# Mutations in a nanobody directed at a Nostocales dihydrolipoamide acetyltransferase

The target is the dihydrolipoamide acetyltransferase component of the pyruvate dehydrogenase complex from Nostocales, or possibly one domain of it.

Target sequence: MSRPFKIEIAESEEELKKRLQTANLGNQKEKLIMLWWIKSGQVKEQQEIGKRLAKDTSTVTRWLQKYRTGGLHELLEMKKALLCKTQNS

Starting nanobody, numbered sequentially: QVQLVESGGGLVQAGGSLRLSCAASGSISNIITEGWYRQAPGKQRELVATISSSGSTLYADSVKGRFTISRDNAKNTVYLQMNSLKPEDTAVYYCRHSLFRYDDYYEYWGQGTQVTVSS

This is the structural model for those sequences.
């Protein structure tokens, strides 16, 4: 029997859904929908997240660890290269 | 709604190749994942390959190096190129799309296409 999640999601359902509607990166969409499923109570177990996203459970575990440690910023790896945006001058 | 139609299945000799297509009709937006699954008689449906909206791919170990998943955004079509086919690849192949739209999560499945690999 899988154990229930022991993770608190700081963002509201509305915020997560808004980010899902506007996310441009596939990995960010998967991570955001994972959090929304947990926040909304649609998913109770990491194994179900893995099945829905077609990801190994170890990947899901690693994502949840990043979120627990550093919140949404760490989970979404918001250190994307900005050089493409800043090199147009 | 979204309808998914697989095509490209058939009978092929071991060592041969097939390319499966999954054409999506209807309004497609905010794709989370797309993938191919297969089910042999008496067995559970298993993941074969997935592609995310960013183009990241994941393959089952049994097909790595032989199968390639790809996407043509202009045609709303996902492909599975299957090379070096083996009898154990015999199964019904299903495409699956997952989307976030209408403020909710949706999964869509095709009807399946039979792939039979003869020795």

All structures and mutation effects are computational predictions, not measurements.

## Trial 1: I to Y at position 31, Y to D at position 102

In the starting binder, the first baseline, I31 in CDR1 grazes target K29, and Y102 in CDR3 has no stable partner. The double mutant underperforms in silico. Y31 and D102 only brush target K29 and Q21, respectively, while binder N30 loses its hydrogen bond to the target L20 backbone and binder T33 leaves target E30. The cost may therefore be indirect.

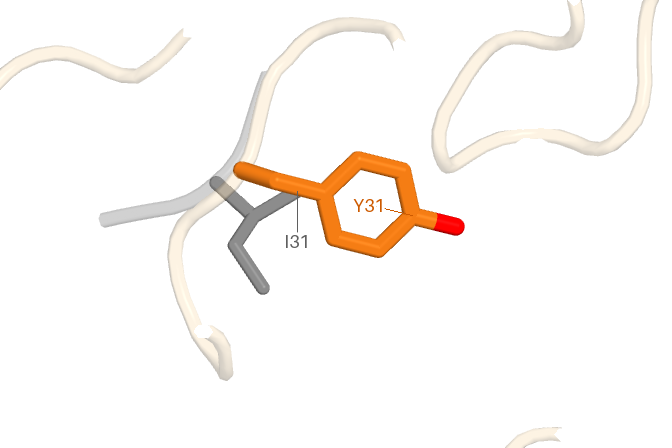
I to Y at position 31, with the old side chain gray and the new one orange; target residues, blue in other close-ups, are too distant to appear. In every panel, a dashed line is a polar contact in that particular model; the description keeps to bonds found in a majority of the models.

## Trial 2: I to F at position 31, D to G at position 103

Binder I31 lies at the fringe, near target K29, whereas D103 in CDR3 rests against target K17 and hydrogen-bonds to Q21. The pair is predicted to be damaging. F31 stays peripheral, G103 keeps only faint contacts, and binder N30 again loses its bond to target L20. Removing the side chain at 103 plausibly contributes.

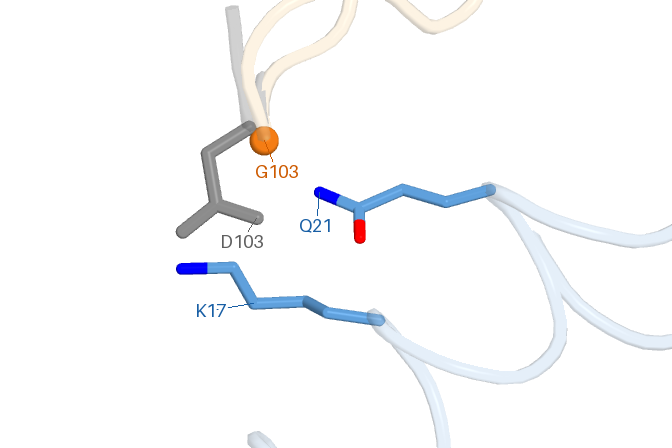
D to G at position 103, beside target K17 and Q21.

## Trial 3: D to I at position 104, Y to D at position 105

In CDR3, D104 skims target W36, and Y105 lies against target I33 and W37. The variant underperforms severely in silico and cannot be placed reliably. Exchanging an aromatic ring for a charge beside this hydrophobic patch is one likely cause.

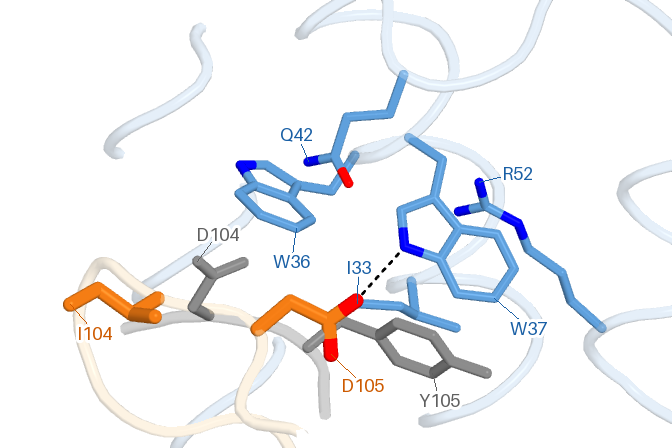
D to I at position 104 and Y to D at position 105, near target I33, W36 and W37.

## Trial 4: S to F at position 52, D to R at position 103

S52 in CDR2 lightly touches target E30, while binder D103 engages target K17 and Q21. These mutations are predicted to be highly damaging, and no dependable pose emerges. Phenylalanine may crowd CDR2, or arginine may be repelled by target K17.

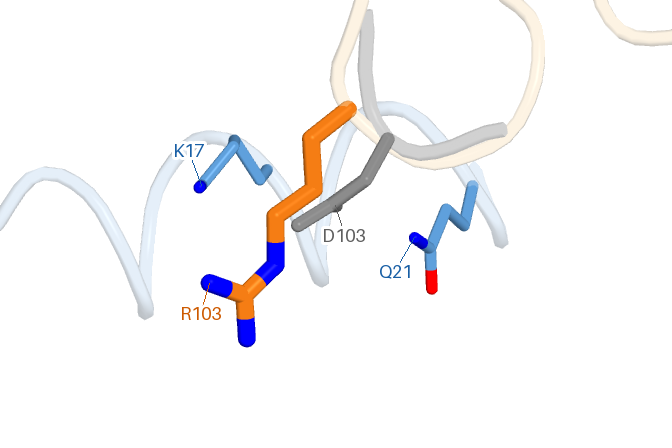
D to R at position 103, overlaid on the baseline pose with target K17 and Q21.

## Trial 5: S to T at position 53

S53 in CDR2 makes marginal contact with target G26 and K29. In silico, the mutant underperforms the baseline. T53 settles against target G26 and E30, and binder S52, S54 and S56 gain contacts. However, binder I32, T33 and L47 part from target K29, E30 and A54, respectively, suggesting a local gain paid for elsewhere.

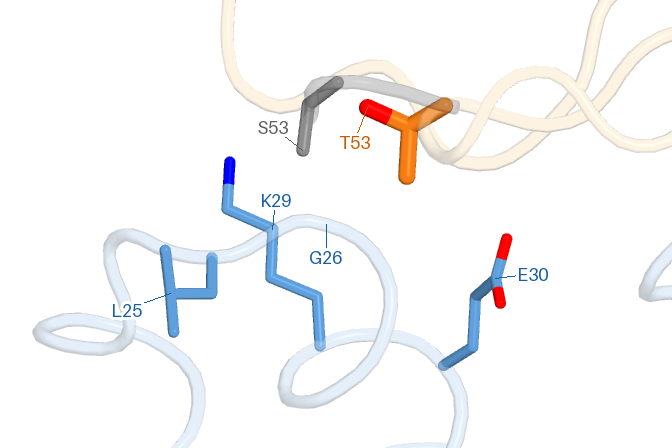
S to T at position 53, with target G26, K29 and E30.

## Trial 6: D to H at position 103, D to V at position 104

Binder D103 contacts target K17 and Q21, and its neighbor D104 just reaches target W36. Replacing both is predicted to be very damaging. The complex has no trustworthy geometry, so contacts cannot explain the loss.

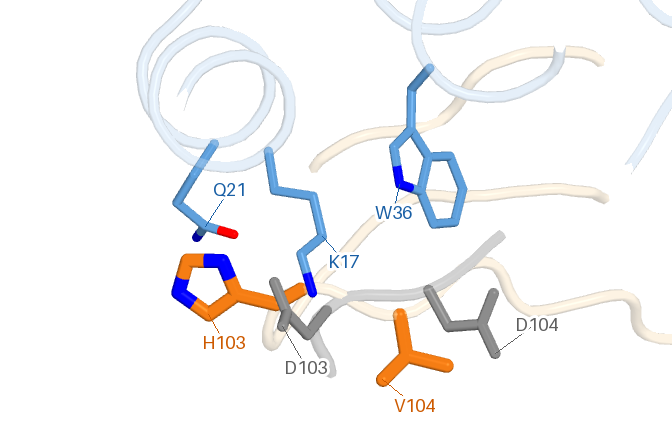
D to H at position 103 and D to V at position 104, near target K17, Q21 and W36.

## Trial 7: L to Y at position 58, Y to R at position 105

L58 in CDR2 grazes target A54 and K55, while binder Y105 covers target I33 and W37. The combination is predicted to be tolerated, with no clear change, and is not carried forward. The pose shifts: R105 finds no lasting partner, Y58 lies against target K51 and A54, and binder T33 and T50 hydrogen-bond to the target backbone at R52 and K51. These gains may offset the lost aromatic contact.

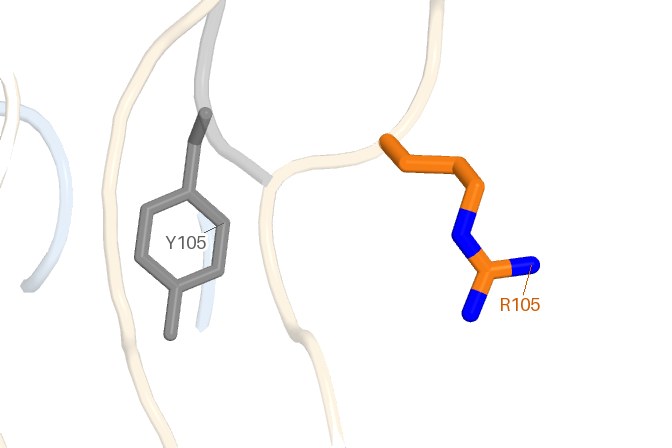
Y to R at position 105, with the old binder overlaid on the new pose and no target residue near enough to draw.

## Trial 8: N to Y at position 30

N30 in CDR1 hydrogen-bonds to the target L20 backbone and to target K29, against which it also rests. Tyrosine underperforms in silico. Y30 merely brushes K29, and binder F100 loses contact with target Q21. The compact amide apparently makes bonds that the larger ring cannot reproduce.

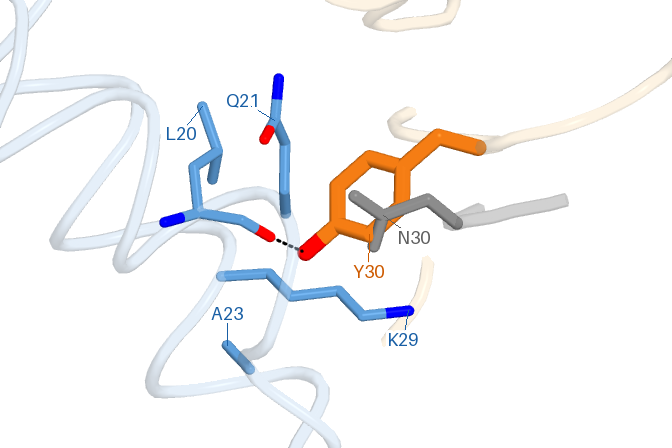
N to Y at position 30, among target L20, Q21, A23 and K29.

## Trial 9: S to T at position 56

S56 in CDR2 has only a glancing contact with target N27. The mutant roughly matches the baseline in silico and is not retained. T56 is similarly peripheral, now near target K55, which probably explains the neutral result.

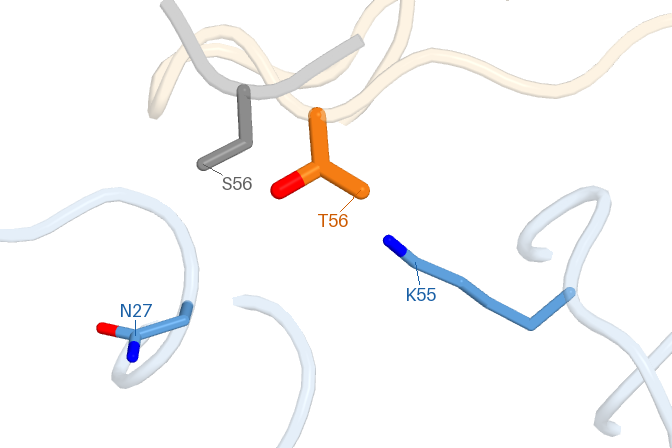
S to T at position 56, with target N27 and K55.

## Trial 10: T to M at position 50, L to M at position 58

In CDR2, T50 sits against target A54, and L58 skims target A54 and K55. The pair is predicted to be advantageous and becomes the baseline. Both methionines contact A54, and their flexible, nonpolar chains may fit well around its methyl group. Binder S52 and S53 gain hydrogen bonds to target E30 and the G26 backbone, respectively, although binder T33, L47 and R96 lose contacts. Neither mutation can be credited alone.

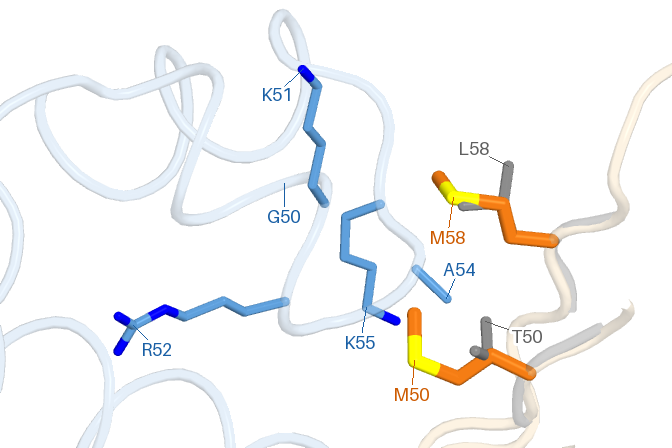
T to M at position 50 and L to M at position 58 near target K51, A54 and K55, with the old binder overlaid on the new pose.

## Trial 11: S to G at position 56, Y to H at position 105

Binder S56 now lies against target A54 and K55 and hydrogen-bonds to the latter, while binder Y105 spans target I33, W36 and W37. In silico, the variant underperforms by a wide margin. Its placement is uncertain, but glycine lacks the serine hydroxyl, and the smaller, more polar histidine probably covers the hydrophobic patch less well.

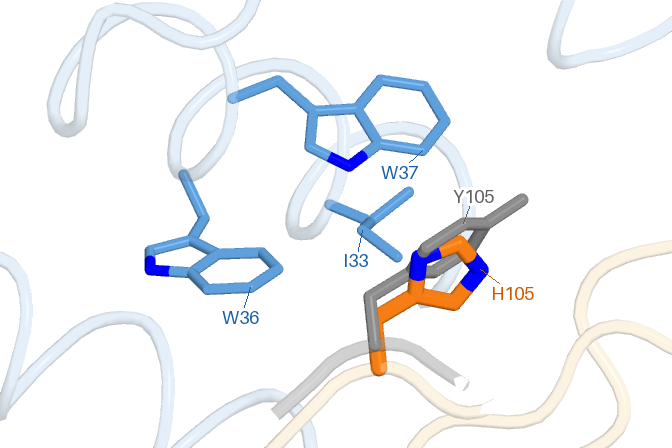
Y to H at position 105, beside target I33, W36 and W37.

## Trial 12: M to Y at position 50, S to K at position 56

Binder M50 and S56 both touch target A54, and S56 also bonds to target K55. The mutations are predicted to be strongly damaging, leaving no credible pose. A rigid ring may fit poorly at A54, and lysine would bring like charges together at K55.

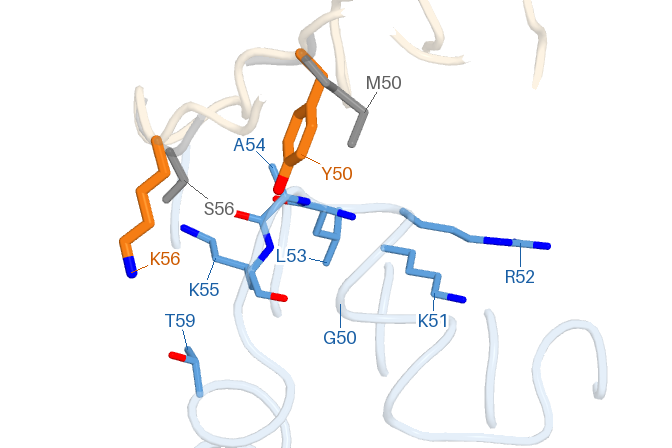
M to Y at position 50 and S to K at position 56, overlaid on the baseline pose near target K51, A54 and K55.

## Trial 13: D to L at position 103

Binder D103 still rests on target K17 and hydrogen-bonds to Q21. Leucine outperforms it in silico and joins the baseline. L103 lies along target K17, K18 and Q21 while its backbone bonds to K17 and Q21, and the backbone of binder Y102 also bonds to Q21. Leucine likely suits the aliphatic stems of these polar target residues, leaving the main chain to satisfy their tips.

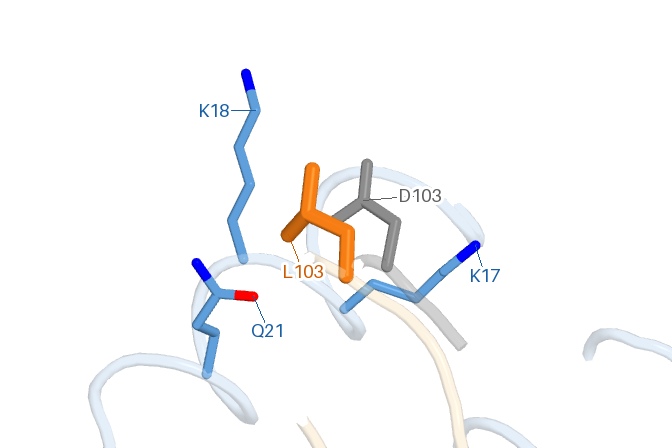
D to L at position 103, with target K17, K18 and Q21.

## Trial 14: S to P at position 52, L to F at position 103

Binder S52 hydrogen-bonds to target E30, and binder L103 engages target K17, K18 and Q21. This variant greatly underperforms in silico. F103 preserves the packing but loses the backbone bond to K17. P52 cannot bond to E30, and binder S53 and S56 each lose a hydrogen bond, to target E30 and K55 respectively. Disruption of this polar network is a plausible cause.

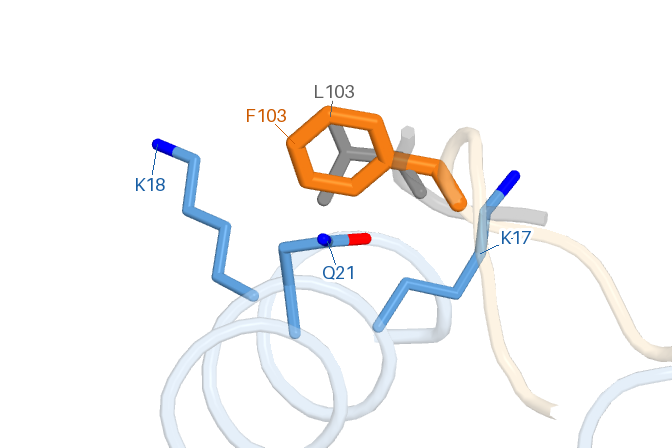
L to F at position 103, with target K17, K18 and Q21.

## Trial 15: I to V at position 32, S to Y at position 56

I32 in CDR1 meets target I33, while binder S56 bonds to target K55 and the A54 backbone. The pair is predicted to be severely damaging and yields no reliable complex. Tyrosine may be too large for the serine's site, and valine may fall short of I33.

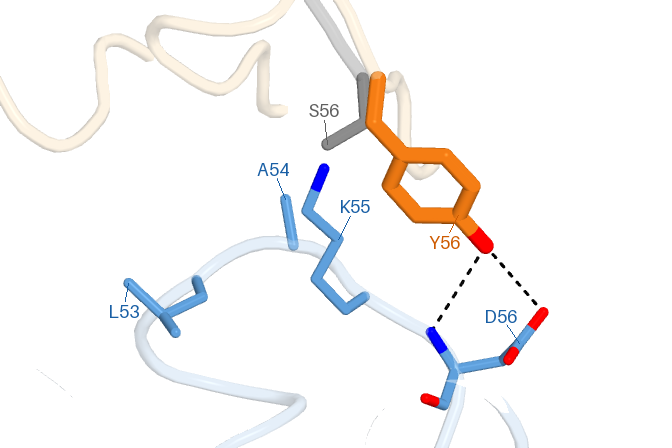
S to Y at position 56, near target L53, A54 and K55.

## Trial 16: N to I at position 30, S to I at position 52

In this baseline, binder N30 leans on target K29, and binder S52 bonds to target E30. The double mutant underperforms sharply in silico. Its pose is unresolved, but isoleucine offers no hydrogen-bonding side chain to either charged partner, which may account for the result.

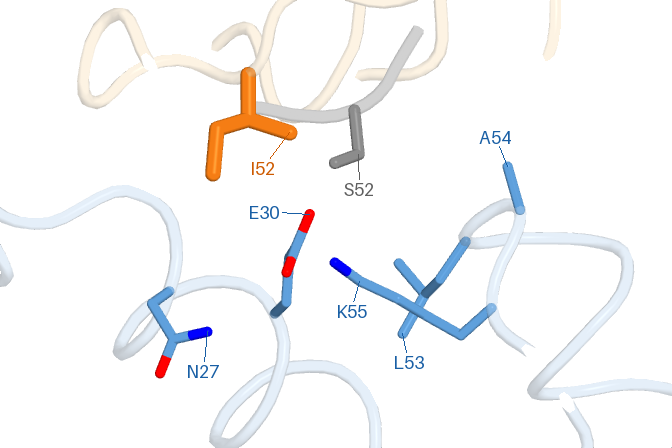
S to I at position 52, near target N27, E30 and K55.

## Trial 17: S to T at position 53, R to Q at position 101

Binder S53 hydrogen-bonds to target E30 and the G26 backbone, while R101 in CDR3 grazes target Q21. The mutations are predicted to be advantageous, and both are kept. T53 fits against target G26, K29 and E30, retaining only its backbone hydrogen bond to E30, and Q101 remains marginal. Because threonine alone is unfavorable in trial 5, the gain may reflect the intervening mutations or the removal of positive charge near a lysine-rich target helix.

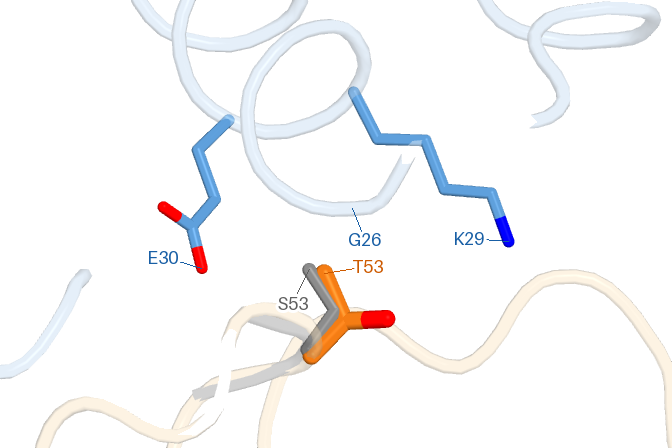
S to T at position 53, beside target G26, K29 and E30.

## What the predictions favor at this target

The design from trial 17 is the best overall and far outperforms the starting nanobody in silico. It carries M50, T53, M58, Q101 and L103.

Final sequence: QVQLVESGGGLVQAGGSLRLSCAASGSISNIITEGWYRQAPGKQRELVAMISTSGSTMYADSVKGRFTISRDNAKNTVYLQMNSLKPEDTAVYYCRHSLFQYLDYYEYWGQGTQVTVSS

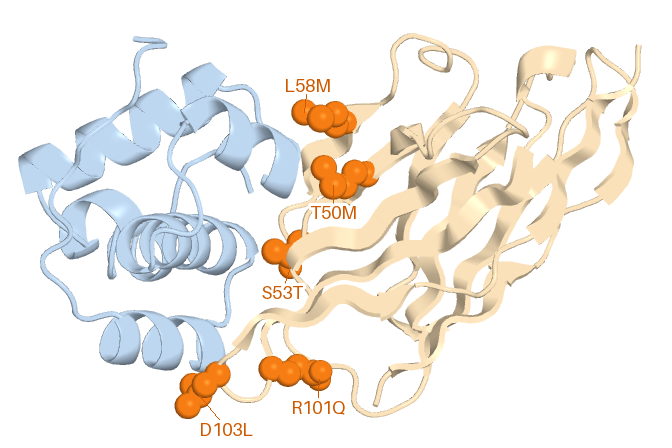
The final complex, with the target pale blue, the binder pale orange and side chains that differ from the start as orange spheres.

The predictions favor nonpolar contacts from CDR3. Leucine at 103, the only gain isolated by a single mutation, lies along target K17, K18 and Q21. Binder F100, which is untested, contacts target K17, L20, Q21 and W36, and binder Y105 covers target I33, W36 and W37. In CDR1, N30 supplies a small amide for target L20 and K29, while I32 meets target I33.

In CDR2, the favored arrangement pairs flexible methionines at 50 and 58 around target A54 with small hydroxyl-bearing residues at 52, 53, 54 and 56, facing target E30 and K55.

The predictions argue against tyrosine at 30 and, less certainly because the evidence comes from paired mutations, against bulky residues or proline at 52 and glycine, lysine or tyrosine at 56. Replacing binder Y105 is also risky, being tolerated only alongside Y58 in a shifted pose.